The target is a tetratricopeptide repeat-containing protein from Alicyclobacillus: MPANITNQTTSANVAGKAPSVSSNGHGGLIVGGEAYGGQDNLAKYEKAADAHPSDAHAQIQAGISAYVNGDMQKAIRYYKKAISDDPKNVIPYNNLGNVYYRGLKQPKEALQYYQKATQVDPSYGFGWLNLGLCELDLGDKSAAKAAFQQGLSKVSKSDPLYKSFQDNLKKLS

The starting binder is a 115-residue nanobody (VHH): QLQLVESGGGLVQAGGSMRLSCAASRNIDYFTMGWHRQAPGKQRELVAKIMFDSPDYADSVKGRFTISRDNTKNTVYLQMNSLKVEDTAVYYCAARFVGDALFYWGQGTQVTVSS

Computed backbone of the complex, before any changes:
């Protein structure tokens, strides 16, 4: 399953397939991406990534698997390798932001990675959303408003993110 | 952390209807919410998801199932109409923060469709 099949990226995802195995079962607390959760899946994606060191997609998949399995340092290593392999791919920049923000609970450190995501691909609406939400959590309403305004200008009216940017701007007015 | 609690499952005859609810322990405005199911002997599969106001459905349930959300109540619903025996499964509520790979899961509710 490609990394952008995690379905919080652009509309180009090829998902439609349900996750095959859930990790779970602690009432909404446990993380478990279907194709990525569990040690067997982590080992599978690591093997593929290590066998194909210049395949940025393989590195992203291993990074996602490490992240959902709670190994933040492995996730960082694989995402940085993906950036080295393809510095114009927005996904590992955004995903590094997620590792720092939600995995490590370090929103200040996350900020630089979300900023890079918006620079690498300004049309990647999730980059602007994550940037703005991270800035709100840090108390910088002015920066968050700017990020949401940028996101609004970059996505089509049919994109689900369009309304989300509008609603956030309303809340901040 | 986000906690999810499903309700509304039970026994229903084929052709009938049932509505599932999922109560979240906090604000869900920025979560993609979803329903997955696992039938006996099968792997868990996506049934429906909704990102903001944009729903998406598995082919097997299109036209019969409707996902909706009420963010003021932190609640997501699955309306299931024209139920078939093949819809028998444990149904799980799921949430994923938009732009993130991390999932939160409920403990599931049983739906049994009898012929």
């Amino acid at each position: 399953m490609p990394a952008n099949i995690t379905n919080q990226t652009t509309s180009a995802n090829v998902a439609g397939k349900a996750p095959s195995v859930s990790s779970n079962g602690h009432g909404g607390l446990i993380v478990g991406g279907e194709a990525y959760g569990g040690q067997d899946n982590l080992a599978k994606y690591e093997k593929a990534a290590d066998a194909h060191p210049s395949d940025a997609h393989a590195q992203i998949q291993a990074g996602i698997s490490a992240y959902v399995n709670g190994d933040m340092q492995k996730a960082i290593r694989y995402y940085k390798k993906a950036i080295s392999d393809d510095p114009k791919n927005v996904i590992p920049y955004n995903n590094l932001g997620n590792v720092y923000y939600r995995g490590l609970k370090q929103p200040k450190e996350a900020l630089q990675y979300y900023q890079k995501a918006t620079q690498v691909d300004p049309s990647y609406g999730f980059g602007w959303l994550n940037l703005g939400l991270c800035e709100l959590d840090l108390g910088d309403k002015s920066a968050a408003k700017a990020a949401f305004q940028q996101g609004l200008s970059k996505v089509s009216k049919s994109d689900p993110l369009y309304k989300s940017f509008q609603d956030n701007l309303k809340k901040l007015s | 952390q986000l906690q999810l609690v499903e309700s509304g499952g039970g026994l229903v005859q084929a052709g009938g209807s049932m509505r599932l609810s999922c109560a979240a322990s906090r604000n869900i405005d920025y979560f993609t919410m979803g329903w997955h199911r696992q039938a006996p002997g099968k792997q868990r599969e996506l049934v429906a998801k909704i990102m903001f106001d944009s729903p998406d459905y598995a082919d097997s349930v299109k036209g019969r199932f409707t996902i909706s959300r009420d963010n003021t109540k932190n609640t997501v619903y699955l309306q299931m109409n024209s139920l078939k025996v093949e819809d028998t499964a444990v149904y799980y509520c799921a949430a994923r923060f938009v732009g993130d790979a991390l999932f939160y899961w409920g403990q599931g509710t049983q739906v049994t469709v009898s012929s």

The site spans several target helices and nearby loops. The binder's CDR3 lies against target Tyr67, Asn98 and Arg102, its CDR2 covers a largely nonpolar patch around Phe126 and Pro160, and its CDR1 reaches Leu133, Asn168 and Lys171. Numbering is sequential along each chain, not an antibody scheme. All structures and outcomes here are computed by a model, so they are plausible predictions rather than measurements.

## Step 1: A101P

Binder Ala101, in CDR3, only grazes target Ile64 and Val68. Could A101P give the binder a tighter hold?

Prediction: Yes, the modelled hold is tighter, and this variant becomes the running best. Pro101 rests against target Ile64 and Tyr67, and a shift in pose brings binder Tyr30 onto target Leu129. The proline ring probably fills this nonpolar spot better than a methyl group does.

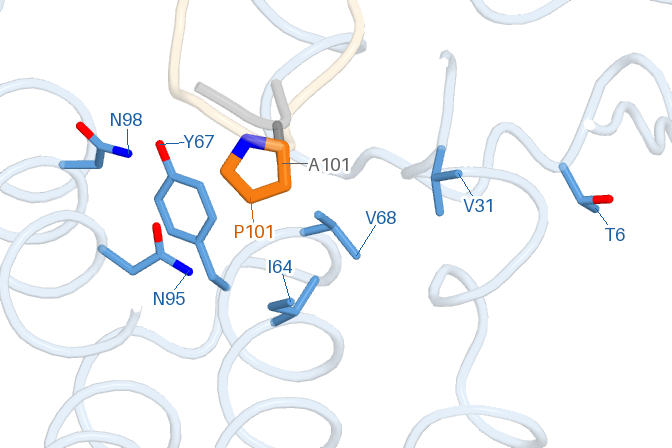
A101P, with the old side chain gray, the new one orange, and target residues including Ile64, Tyr67 and Val68 blue. In every panel, a dashed line is a polar contact in that particular model; some don't hold up in repeat predictions, and the text doesn't count them.

## Step 2: D100Y

Binder Asp100, in CDR3, hydrogen-bonds to target Tyr67, lies against it and Asn98, and forms a salt bridge with Arg102. Does the D100Y variant bind less well than the running best?

Prediction: Yes, far less well, and the model cannot place it reliably. Tyrosine lacks the charge to pair with the arginine and may be too bulky here.

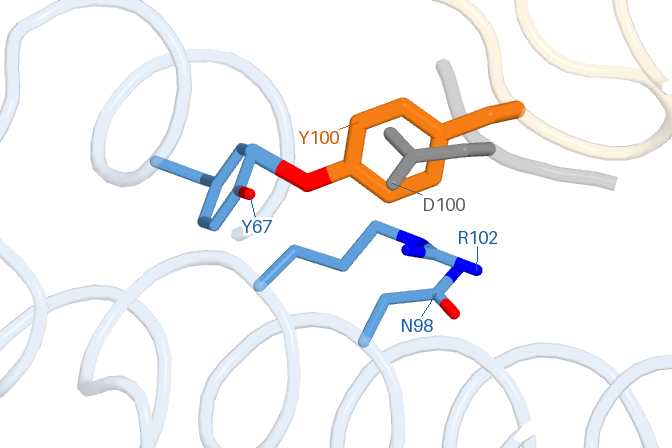
D100Y beside target Tyr67, Asn98 and Arg102.

## Step 3: K49I

Binder Lys49, in CDR2, has no lasting contact with the target. Does K49I strengthen binding?

Prediction: No, predicted binding gets much weaker. Ile49 makes no lasting contact either, but the pose moves, separating binder Tyr30 from target Leu129 and breaking the salt bridge from binder Asp53 to target Lys163. The effect seems indirect, perhaps through the shape of CDR2.

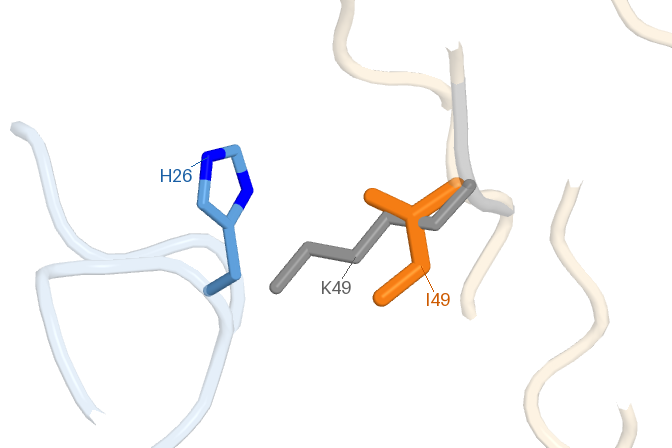
K49I with target His26, the old binder laid onto the new pose.

## Step 4: K49I, F52L and G99T

Unlike Lys49, binder Phe52 in CDR2 sits on the target, against Pro160, Leu161 and Ser164. In CDR3, the Gly99 backbone hydrogen-bonds to target Asn94 and Asn98. Could K49I, F52L and G99T together tighten the hold?

Prediction: No, the expected hold is far looser, with no trustworthy pose. K49I is already harmful alone, so the cost of removing an aromatic ring or enlarging the glycine cannot be separated out.

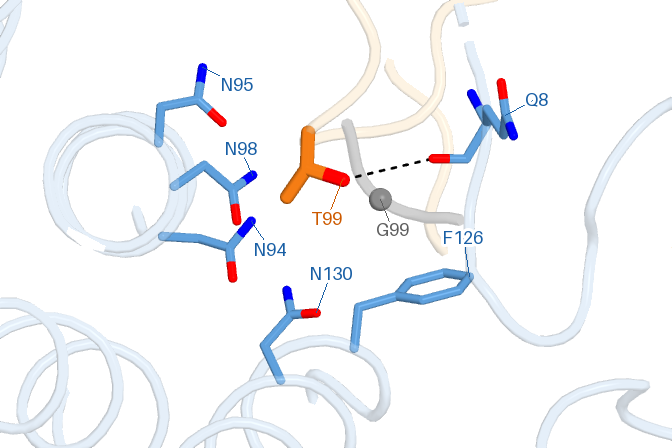
G99T among target residues including Asn94, Asn98 and Asn130.

## Step 5: D100E

D100E lengthens the binder acid that meets target Tyr67, Asn98 and Arg102. Does this variant bind less well than the running best?

Prediction: Yes, far less well in the model. Glu100 still touches those residues and hydrogen-bonds to Tyr67, but the salt bridge disappears. The pose shifts, and binder Tyr30 leaves target Leu129. Length appears to matter here as well as charge.

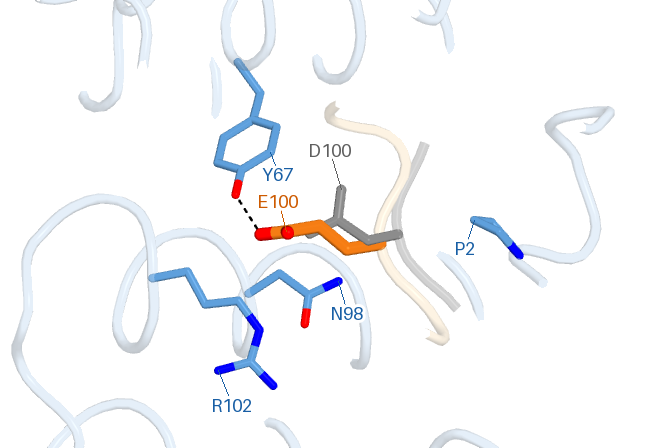
D100E with target Tyr67, Asn98 and Arg102.

## Step 6: F52H, S54T and Y104P

Binder Phe52 contacts target Pro160, Leu161 and Ser164, and binder Ser54 also touches Pro160. Tyr104, in CDR3, has no consistent partner in the running best. Do F52H, S54T and Y104P strengthen binding?

Prediction: No, computed binding is much weaker, and the binder's placement is uncertain. Histidine may be too polar for the patch, or proline may distort the base of CDR3, but none of these mutations is tested alone.

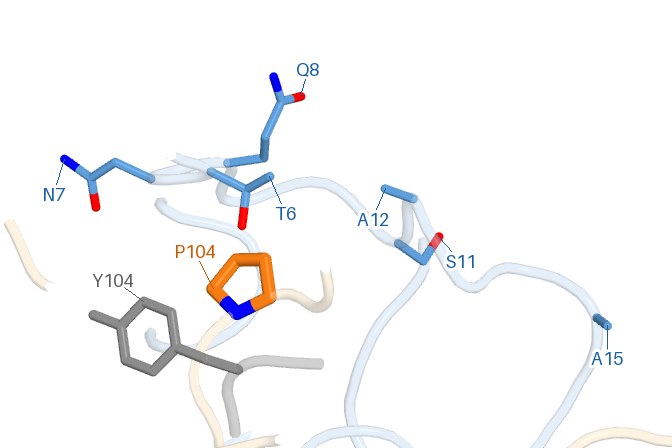
Y104P with target residues including Thr6, Asn7 and Gln8.

## Step 7: M51F

Binder Met51, in CDR2, nestles against target Phe126 and Pro160. Could M51F give a tighter hold?

Prediction: No, the modelled hold is far looser, and no dependable pose emerges. Both side chains are nonpolar, so shape is the likely problem: methionine can bend where a rigid ring cannot.

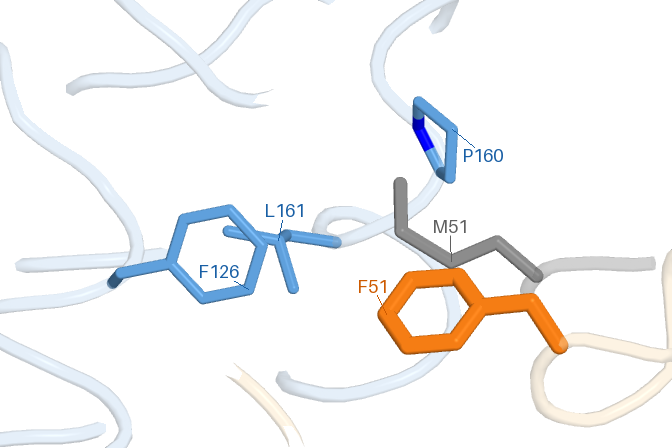
M51F beside target Phe126, Pro160 and Leu161.

## Step 8: D53E

Binder Asp53, in CDR2, forms a salt bridge with target Lys163. Does the D53E variant bind less well than the running best?

Prediction: No, it is expected to bind about as well, and the running best keeps Asp53. In a shifted pose Glu53 merely brushes the lysine, which suggests that this salt bridge contributes little.

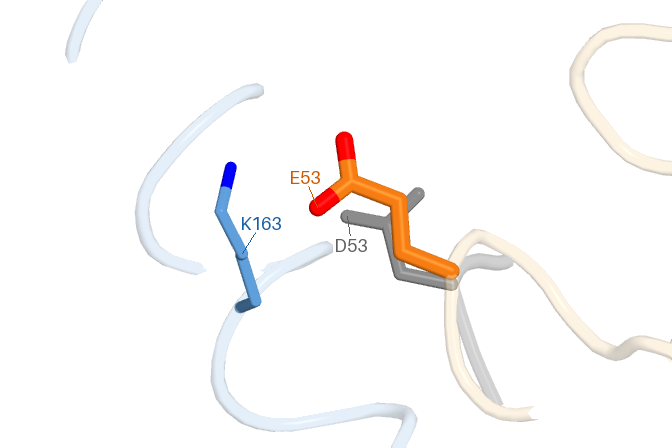
D53E beside target Lys163.

## Step 9: Y30F

Binder Tyr30, in CDR1, leans on target Leu129 and Leu133 and hydrogen-bonds to Asn168. Does Y30F strengthen binding?

Prediction: No, predicted binding gets much weaker, with no reliable pose. Only the hydroxyl is removed, so the bond to target Asn168 is probably an important anchor.

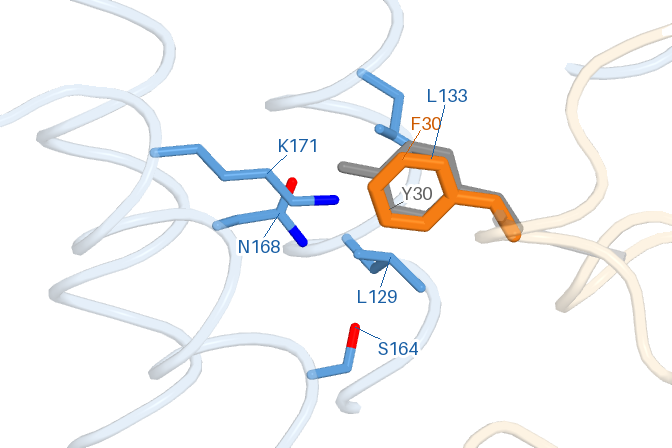
Y30F with target residues including Leu129, Leu133 and Asn168.

## Step 10: F97L

Binder Phe97, in CDR3, presses against target Arg102 and Leu133. Could F97L tighten the hold?

Prediction: No, the computed hold is far looser, and the model finds no convincing arrangement. A flat aromatic face can lie along an arginine, a role that branched leucine probably fills poorly.

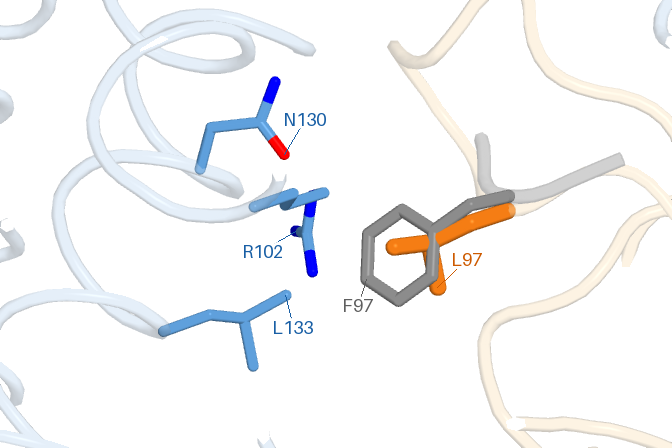
F97L beside target Arg102, Asn130 and Leu133.

## Step 11: R96Q, F97W and P101H

In the binder's CDR3, Arg96 currently has no stable contact, Phe97 meets target Arg102 and Leu133, and Pro101 meets target Ile64 and Tyr67. Does the variant with R96Q, F97W and P101H bind less well than the running best?

Prediction: No, it binds better in the model, and all three mutations carry forward. Gln96 has no stable partner, Trp97 keeps target Arg102 but not Leu133, and His101 retains the proline's contacts. As the pose shifts, the binder's Gly99 backbone gains a hydrogen bond to target Asn130, while binder Arg44 and Leu102 lose target Pro19 and Val68, respectively. The broader ring or the new bond may help, but no single mutation can be credited.

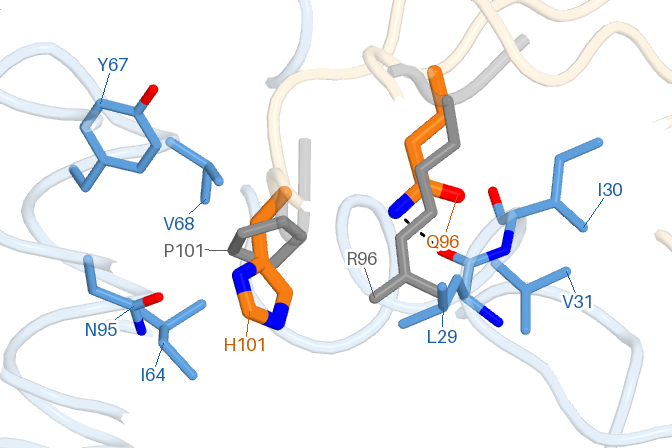
P101H and R96Q with target residues including Ile30, Val31, Ile64 and Tyr67.

## Step 12: F31Y

Binder Phe31, in CDR1, makes no consistent target contact. Does F31Y strengthen binding?

Prediction: No, modelled binding gets weaker. Tyr31 hydrogen-bonds to target Arg102, and the shifted pose returns binder Trp97 to target Leu133 and binder Leu102 to target Val68. However, binder Gly99 loses its bond to target Asn130. Added contacts may fail to compensate for disturbing an existing fit.

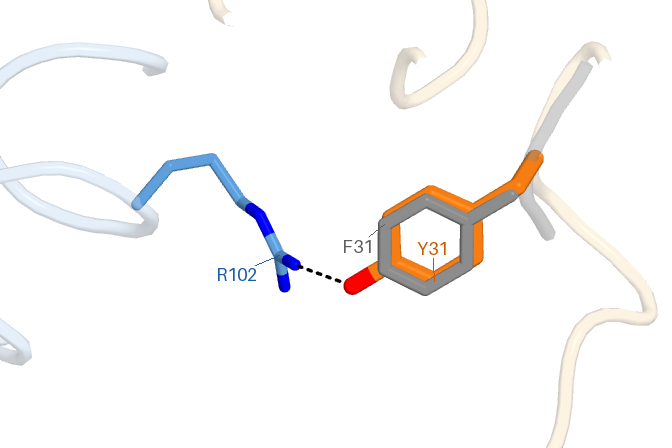
F31Y beside target Arg102.

## Step 13: Y104V

Binder Tyr104 still lacks a lasting target partner. Could Y104V give a tighter hold?

Prediction: No, the expected hold is looser. The pose shifts, and Val104 finds no partner either, so the contacts do not explain the loss.

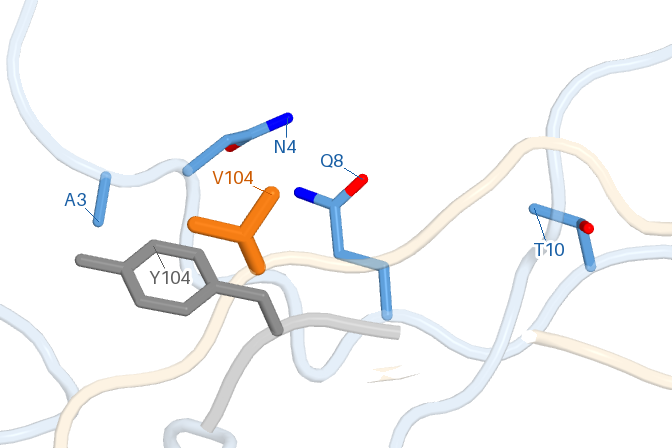
Y104V with target Ala3, Asn4, Gln8 and Thr10.

## Step 14: A58F

Binder Ala58, in CDR2, has no stable contact with the target. Does the A58F variant bind less well than the running best?

Prediction: No, it is computed to bind better and becomes the running best. Phe58 makes no stable contact itself. The pose shifts so that binder Leu46 replaces binder Phe103 against target Gly32, and binder Trp105 reaches target Leu29. The benefit may come indirectly from these framework contacts.

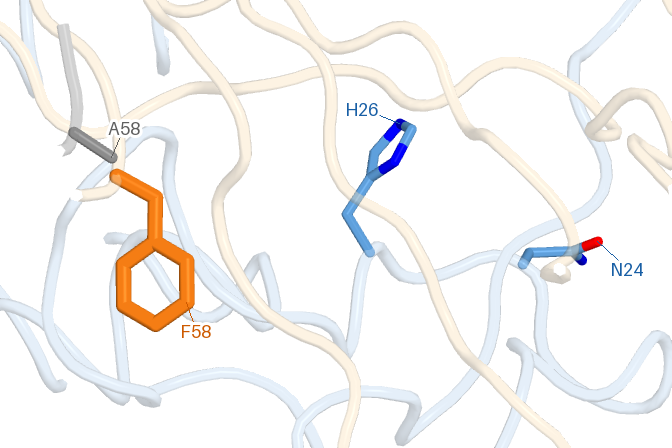
A58F with target Asn24 and His26.

## Step 15: Y30F, G99L and H101W

Binder Tyr30 touches target Leu129 and Leu133 and bonds to Asn168. The binder's Gly99 backbone bonds to target Asn94, Asn98 and Asn130, and its His101 rests on target Ile64 and Tyr67. Do Y30F, G99L and H101W strengthen binding?

Prediction: No, predicted binding is much weaker, with no credible pose. Given step 9, Y30F could account for this alone, though the larger CDR3 side chains may also crowd the site.

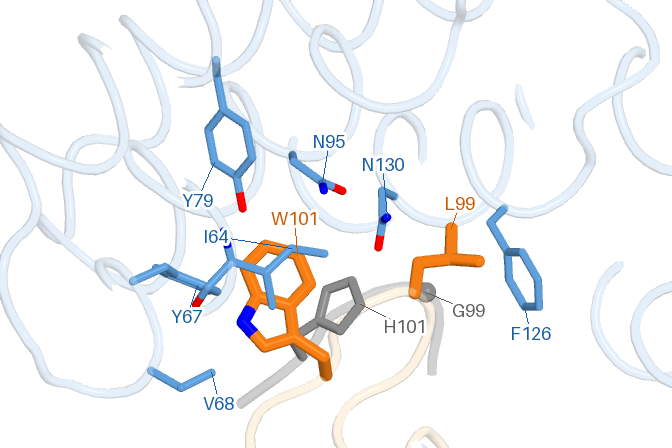
H101W and G99L, laid onto the earlier design's pose, with target residues including Ile64, Tyr67 and Asn130.

## Step 16: Q96S, D100E and F103H

In the binder's CDR3, Gln96 now touches target Ile30 and Val31, Asp100 engages target Tyr67, Asn98 and Arg102, and Phe103 lies against target His26, Ile30 and Val68. Could Q96S, D100E and F103H tighten the hold?

Prediction: No, the modelled hold is looser, in a different pose. Ser96 has no lasting contact, and His103 keeps only target Val68. Glu100 hydrogen-bonds to target Tyr67 and Asn98 and this time retains the Arg102 salt bridge. Lost packing on the target loop may contribute, as may the longer acid.

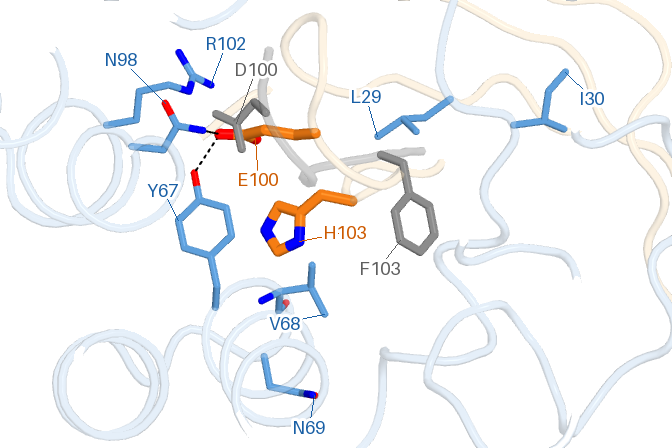
F103H and D100E with target residues including Ile30, Tyr67, Val68 and Arg102.

## Step 17: Q96F, G99D and H101S

Binder Gln96 meets target Ile30 and Val31, binder Gly99 bonds to the target's asparagine cluster, and binder His101 lies on target Ile64 and Tyr67. Does the variant with Q96F, G99D and H101S bind less well than the running best?

Prediction: Yes, far less well, and the model cannot settle on a pose. Aspartate may not fit where the glycine backbone approaches so closely, and serine offers little packing surface, but the effects are not isolated.

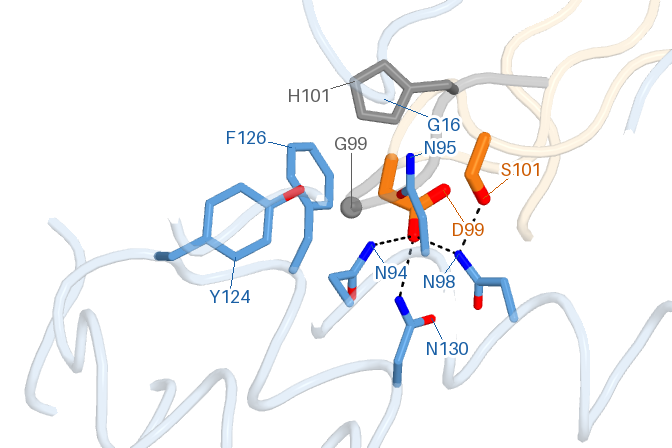
G99D and H101S with target residues including Asn94, Asn98 and Asn130.

## What this target wants from a binder

The best design overall comes from step 14. It differs from the start by A58F, R96Q, F97W and A101H, and is predicted to bind far better, with a confidently modelled interface.

Its sequence is: QLQLVESGGGLVQAGGSMRLSCAASRNIDYFTMGWHRQAPGKQRELVAKIMFDSPDYFDSVKGRFTISRDNTKNTVYLQMNSLKVEDTAVYYCAAQWVGDHLFYWGQGTQVTVSS

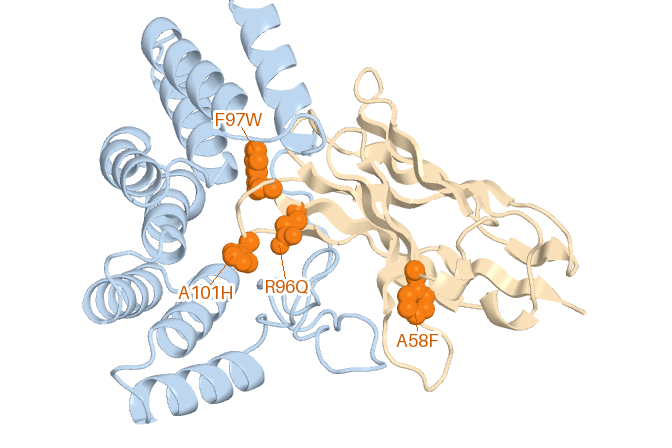
The whole final complex, with the target pale blue, the binder pale orange, and side chains that differ from the start as orange spheres.

The predictions favor a CDR3 that fits closely against the target's helices: an aromatic ring at binder position 97 against target Arg102, a short acid at 100 to engage Arg102 and Tyr67, and a compact ring such as histidine or proline at 101 against Ile64 and Tyr67. They also favor keeping binder Gly99, whose backbone bonds to the target's asparagines, although its replacements are tested only in combination.

Around this core, the predictions favor binder Tyr30 with its hydroxyl and flexible Met51 against target Phe126 and Pro160. Binder Phe52 and Phe103 supply nonpolar packing, with less direct evidence that they are required, while position 53 accepts either acid.

The model argues against changing the size or shape of closely fitted side chains merely because the swap looks conservative, as in Y30F, M51F, F97L and D100E. Positions without direct contacts need care too: the predictions favor binder Lys49, Phe58 and Tyr104, and disfavor isoleucine at 49 and valine at 104.